Shaping a nanobody against ribosomal protein bS16

The binder covers a surface made of two helices, the loop that joins them and the nearby start of the target's chain. The target is bS16, a protein of the bacterial small ribosomal subunit, and the binder is a 113-residue nanobody.

Target sequence: MLVKIRLMRIGSKKNPFYRIVATDSRSPRDGKFLEILGHYDPRKKPHHVEINTDRVKDWISKGAQPTVRVGRLISELN

Starting nanobody: QVQLQESGGGLVQAGGSLRLSCAASGNSDAFYLMGWYRQAPGKEREFVAAILDVGFAFYADSVKGRFTISRDNAKNTVYLQMNSLKPEDTAVYYCASGGRQYWGQGTQVTVSS

Predicted starting complex, target first:
Amino acid sequence: MLVKIRLMRIGSKKNPFYRIVATDSRSPRDGKFLEILGHYDPRKKPHHVEINTDRVKDWISKGAQPTVRVGRLISELN
Amino acid sequence: QVQLQESGGGLVQAGGSLRLSCAASGNSDAFYLMGWYRQAPGKEREFVAAILDVGFAFYADSVKGRFTISRDNAKNTVYLQMNSLKPEDTAVYYCASGGRQYWGQGTQVTVSS
Repeated sequence: MLVKIRLMRIGSKKNPFYRIVATDSRSPRDGKFLEILGHYDPRKKPHHVEINTDRVKDWISKGAQPTVRVGRLISELN
Repeated sequence: QVQLQESGGGLVQAGGSLRLSCAASGNSDAFYLMGWYRQAPGKEREFVAAILDVGFAFYADSVKGRFTISRDNAKNTVYLQMNSLKPEDTAVYYCASGGRQYWGQGTQVTVSS
């Protein structure tokens, strides 16, 4: 099973809000996820990001790959 | 097709340092996240460190503060600087990419007490 760490939109196109999730790479974007790892609210200034870095590290250690969008959010924590 | 080639392993005294390199070639999609794993005899392969193309790094707790992962994106090469080495760091170190889909052949690191 290949795992991705990706954004899942839980708001609407006009009012987006995201979960950061671990998911099977073959699952639909709006489908089942394995774990919620954080949230991303682009509507705030500055945008709001919460990431459980210990859980992200655990998934990474097991071979999960963040998407480019998630990777950018992670890099902002530094 | 992805190829990963580790180098820089060897024998070192406890407290010493080594720098491992992993040169990557082939399809660049797999190089977004690259990392190091290690395997001691009789043990399962364990995570050491990983680094995103943007430079953000993750470390196993056992190596944090002693090991530094870095990368040179122009050369598709990832490095592991290992300082304050301990006998328990003795293992074959493997470079990995594509979320552990691709592996190098490994390089032996032996830390003598």

All structures and binding effects here come from calculation rather than experiment. Residues are numbered sequentially along each chain, without an antibody numbering scheme. Every substitution is in the nanobody, and each variant is built on and compared with the template, the best design so far.

1. What happens with L33F and F58N, when L33 packs against target I60 and Q65, and F58 against V56, K57, I60 and I74? Predicted affinity falls sharply. No reliable bound structure emerges. Asparagine is probably a poor cover for this largely hydrophobic patch, though the larger F33 may also interfere.

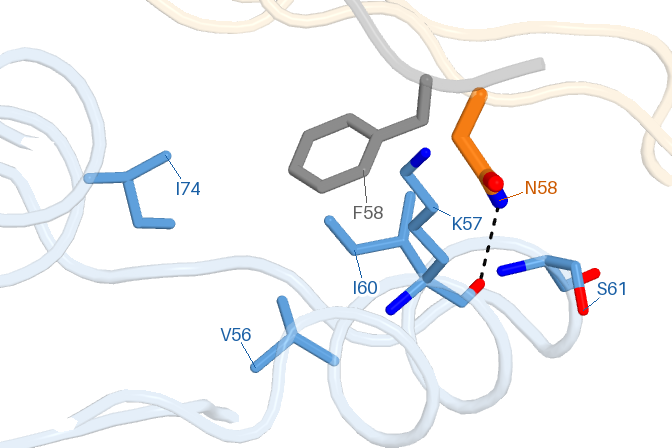
F58N beside target V56, K57, I60 and I74, with the old side chain gray, the new one orange and target residues blue. The close-ups each come from a single predicted structure, whose polar contacts are dashed; the discussion ignores those that don't recur across predictions.

2. How do Y32K and G98S fare, given that Y32 lies on target P66, T67 and V68 and hydrogen-bonds to the T67 backbone, while G98 grazes Q65? The calculation strongly disfavors them. Both new residues only brush the target, suggesting that lysine removes the ring's contacts without supplying useful ones.

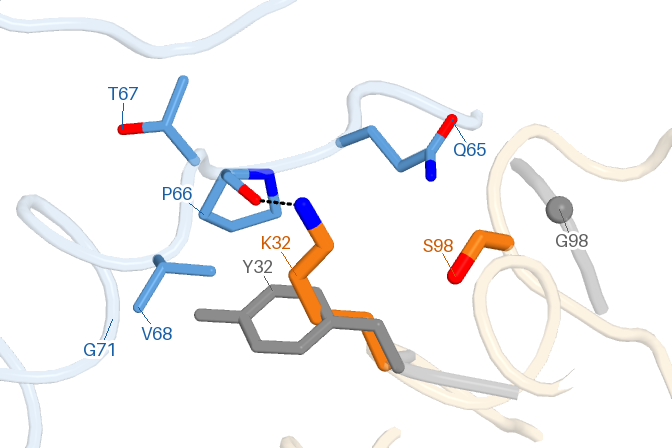
Y32K and G98S near target Q65, P66, T67 and V68.

3. L33 rests on target I60 and Q65, and the G99 backbone hydrogen-bonds to Q65, so what do L33I and G99R do? Computed binding goes far down. The complex cannot be modelled with confidence, perhaps because arginine needs room that glycine does not.

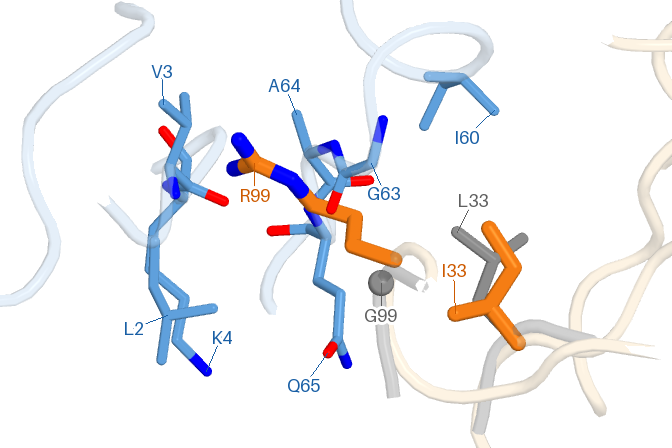
G99R and L33I laid onto the template's pose, near target L2, I60, G63 and Q65.

4. What about Y32F, which alters the ring on target P66, T67 and V68, together with G98A at the edge of Q65? Predicted affinity is much lower. F32 keeps the packing but loses the hydrogen bond to T67, and A98 still hardly reaches the target. These modest changes do not readily explain so large a drop.

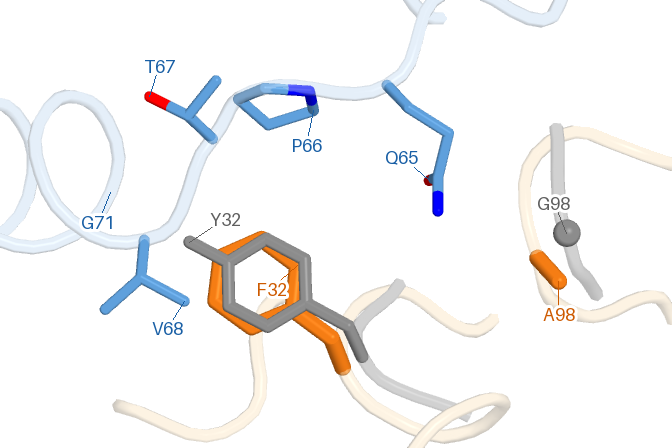
Y32F and G98A near target Q65, P66, T67 and V68.

5. What follows when L33I changes the contact with target I60 and Q65, and Y59G replaces a residue whose backbone bonds to K57? Predicted binding is essentially unchanged, and the template stays. I33 touches only lightly, G59 has no stable contact, and binder Y32 loses its bond to T67, so these contacts seem dispensable here. This also points to G99R as the likelier problem in variant 3.

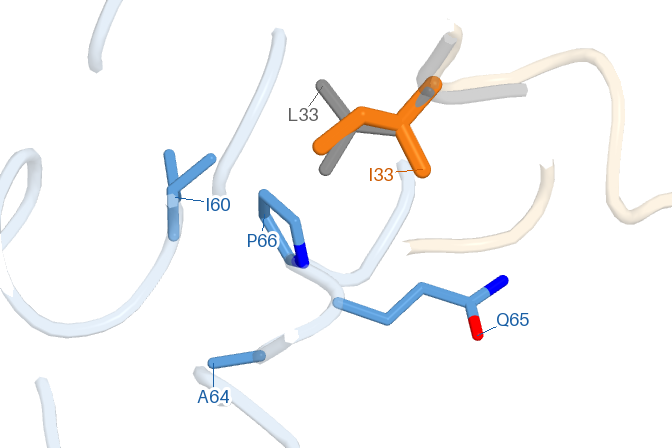
L33I beside target I60, A64, Q65 and P66.

6. Y59 and G99 use their backbones to bond to target K57 and Q65, respectively; how do Y59E and G99S compare? Predicted affinity falls. S99 adds a hydrogen bond to Q65 and packs against L2, but E59 makes no lasting contact and binder D61 loses its salt bridge to K57. Serine may gain its local contacts by shifting the wider fit.

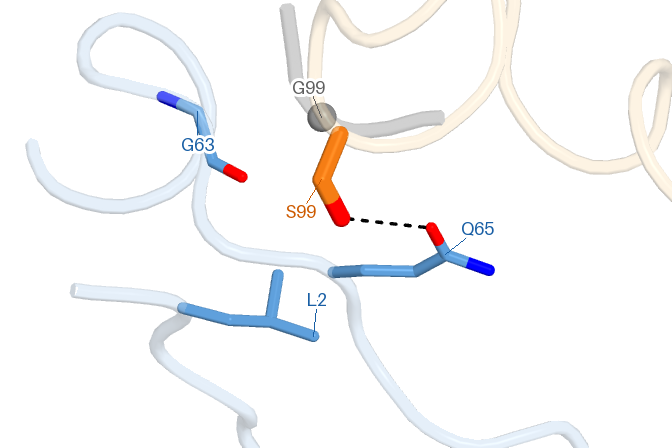
G99S near target L2, G63 and Q65.

7. Where does F56Y, at a ring lying on target I74, S75 and N78, lead when paired with G99S at the Q65 contact? The calculation disfavors this variant. Y56 loses S75, and S99 packs against Q65 without the backbone bond. Two losses now share G99S, which casts suspicion on it without isolating it.

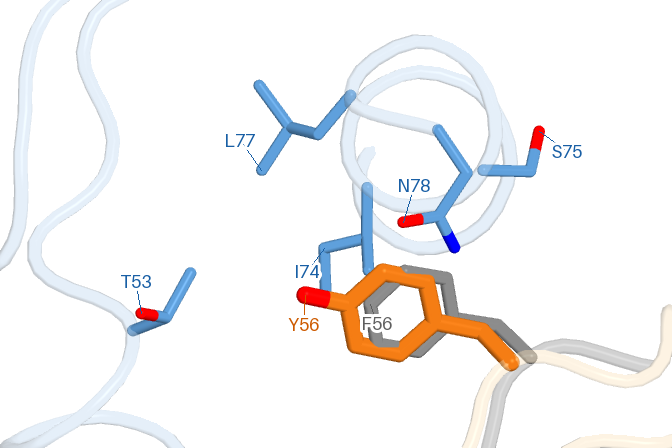
F56Y beside target I74, S75 and N78.

8. G98 skims target Q65, while R100 packs against K62 and G63 and bonds to the K62 backbone, so what comes of G98A and R100L? Predicted binding is reduced. A98 now packs against Q65, but L100 keeps only G63. Leucine's side chain cannot hydrogen-bond, a likely handicap beside exposed loop backbone.

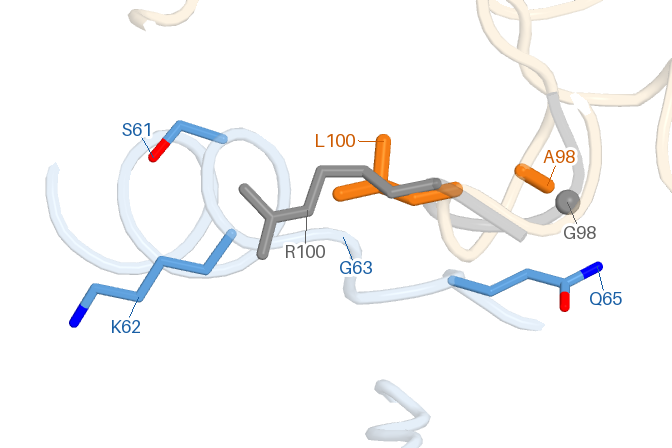
R100L and G98A near target K62, G63 and Q65.

9. What do Y32D and F58D do in place of the rings on target P66 to V68 and on the patch around I60? Computed binding drops steeply. No dependable pose is found, plausibly because burying charged aspartates against nonpolar surface costs them their contact with water.

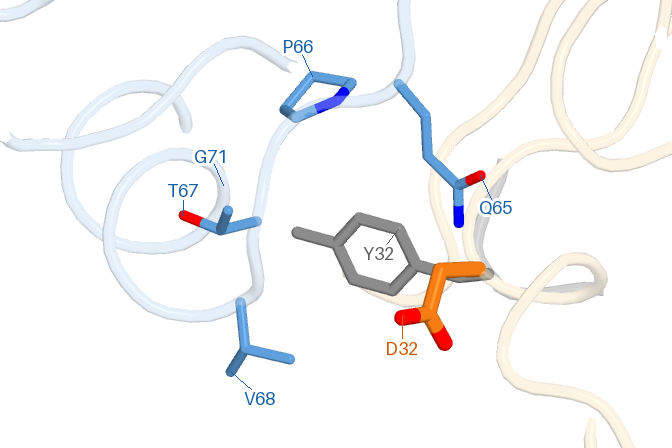
Y32D near target P66, T67 and V68.

10. How does the binder's CDR3 loop respond to G99L and R100Q, where it meets target Q65, K62 and G63? Predicted affinity is far lower. The binding pose becomes uncertain, as with G99R, again suggesting little room at position 99, although glutamine may contribute.

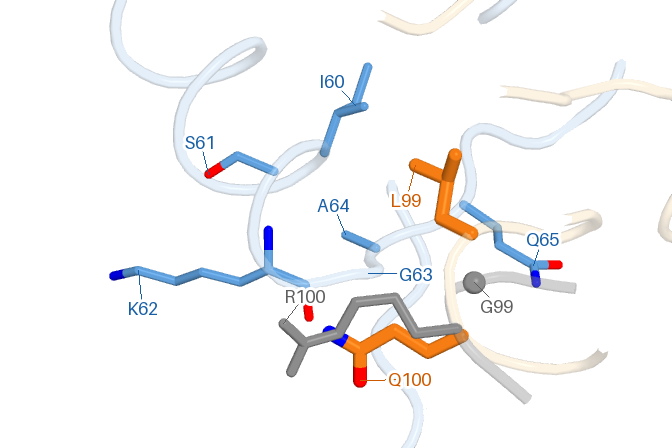
R100Q and G99L near target K62, G63, A64 and Q65.

11. And what of Y32N and R100N, replacing the tyrosine on target P66 to V68 and the arginine on K62 and G63? Predicted affinity rises, and this variant becomes the template. N32 hydrogen-bonds to the P66 backbone and packs against V68. N100 bonds to the M1 backbone and makes a backbone-to-backbone bond with G63, while binder L33 gains contact with P66 and binder F47 with I60. Short, neutral amides seem to suit the exposed backbone and may let the binder sit closer, but the two share the credit.

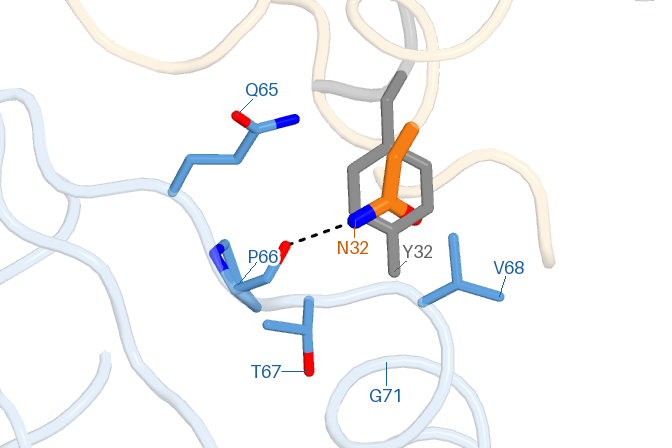
Y32N beside target Q65, P66, T67 and V68.

12. In this template V54 touches target S75, and F58 still covers V56, K57, I60 and I74; what is the effect of V54F and F58V? Computed binding goes down. F54 adds R72, but V58 loses V56 and I74, and binder F47 leaves I60. Valine is probably too small to span the hydrophobic patch.

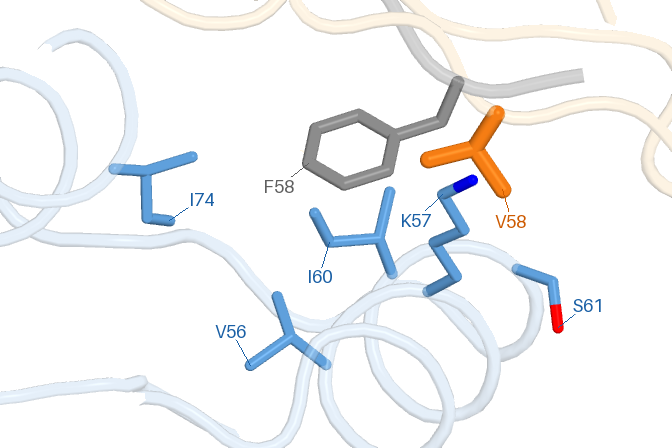
F58V beside target V56, K57, I60 and I74.

13. What results from G99T and N100G, with G99 lying lightly along target G63 to Q65 and N100 bonded to M1 and G63? The pair is heavily disfavored by the calculation. No trustworthy complex forms. Threonine may crowd the target loop, while glycine removes the amide and may loosen CDR3.

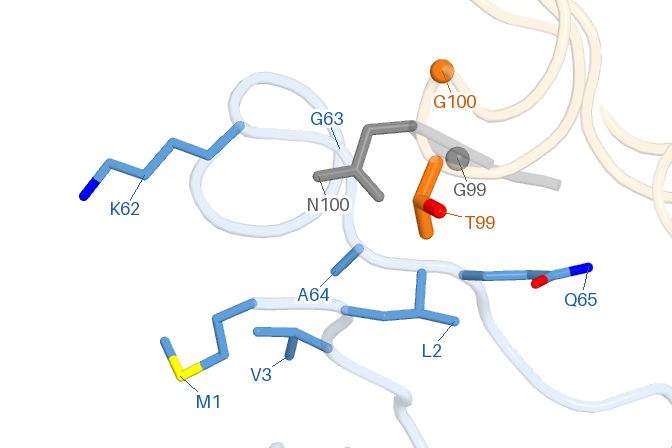
G99T and N100G near target M1, G63, A64 and Q65.

14. N32 bonds to target P66 and touches V68, and F56 packs against I74, so how do N32I and F56D perform? Predicted affinity is lower. I32 packs against Q65 and V68 but loses the bond. D56 touches S75 and bonds to N78, yet both it and binder F58 lose I74. Uncovering that hydrophobic side chain likely outweighs the new polar contact.

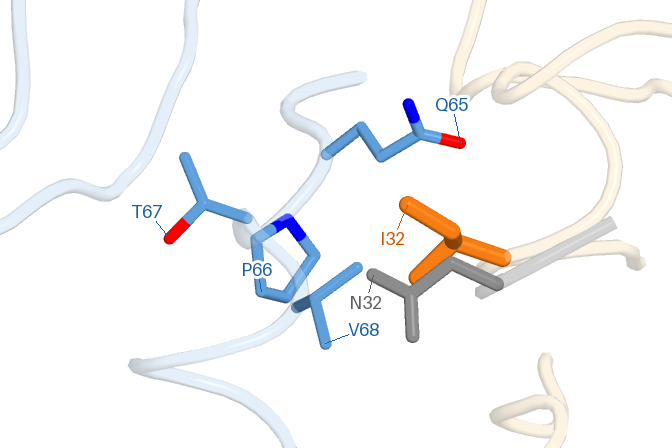
N32I beside target Q65, P66 and V68.

15. What do G98I and G99L bring, where the two glycines just brush target L2 and G63 to Q65? Predicted binding is greatly reduced. The variant has no convincing pose, so the glycines' light contacts probably reflect a need for small size or flexibility rather than empty space.

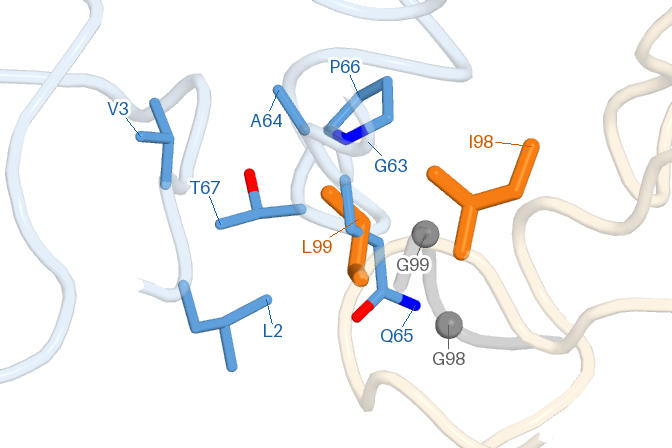
G99L and G98I laid onto the template's pose, near target L2, G63, A64 and Q65.

16. With V54 against target S75 and G98 grazing L2 and Q65, what changes with V54T and G98R? Predicted affinity holds about level, so the template is kept. T54 adds a hydrogen bond to S75, R98 scarcely touches Q65, and binder N32 and L33 each lose a packing contact. Gains and losses may cancel, and position 98 apparently can accept a long, flexible side chain.

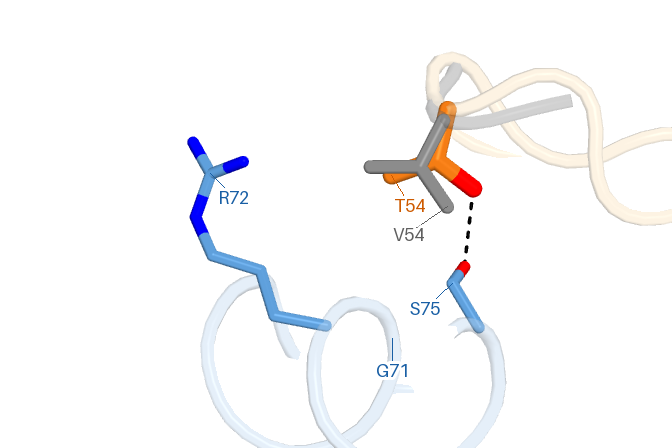
V54T beside target G71, R72 and S75.

17. F56 sits on target I74 and the Y59 backbone bonds to K57, so what do F56W and Y59E yield? Predicted binding is improved, and both substitutions enter the template. W56 packs against K57 and I74, and binder N32 gains a bond to Q65. E59 has no persistent contact, although its charge might complement K57 from a distance. The broader tryptophan ring is the likelier contributor, but it is not tested alone.

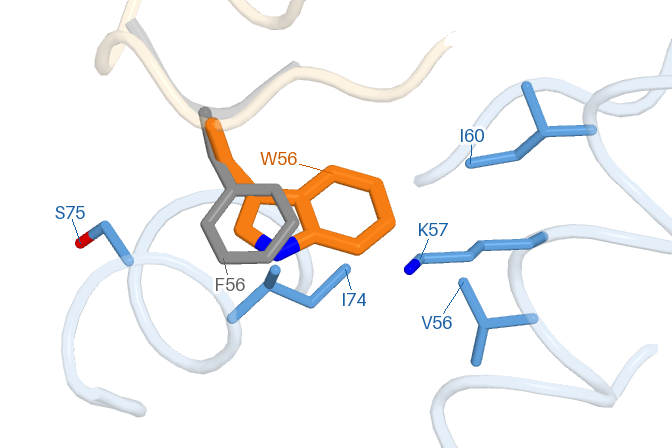
F56W beside target V56, K57, I60, I74 and S75.

The best design overall carries Y32N, F56W, Y59E and R100N. Its predicted affinity is much higher than the starting nanobody's, and its interface is modelled with confidence.

Final sequence: QVQLQESGGGLVQAGGSLRLSCAASGNSDAFNLMGWYRQAPGKEREFVAAILDVGWAFEADSVKGRFTISRDNAKNTVYLQMNSLKPEDTAVYYCASGGNQYWGQGTQVTVSS

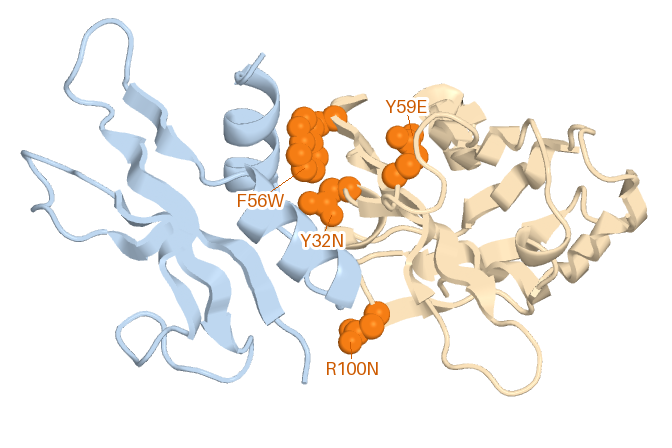
The final complex, with the target pale blue, the binder pale orange and the substituted side chains as orange spheres.

On the target's helices, the predictions favor broad nonpolar cover of I60, I74 and the stem of K57. The binder supplies this with W56 and F58, supported by L33 and L52, while framework Y37 and F47 meet target S61. Along the target loop from G63 to P66, they favor short, neutral hydrogen-bonding side chains, here the asparagines at binder positions 32 and 100, with glycine retained at 99.

Binder positions 54 and 59 appear more tolerant. The choices to avoid are small or charged replacements for the rings at 56 and 58, charge at 32 and any side chain at 99, especially a bulky one. Because the substitutions come in pairs, each of these preferences remains an inference.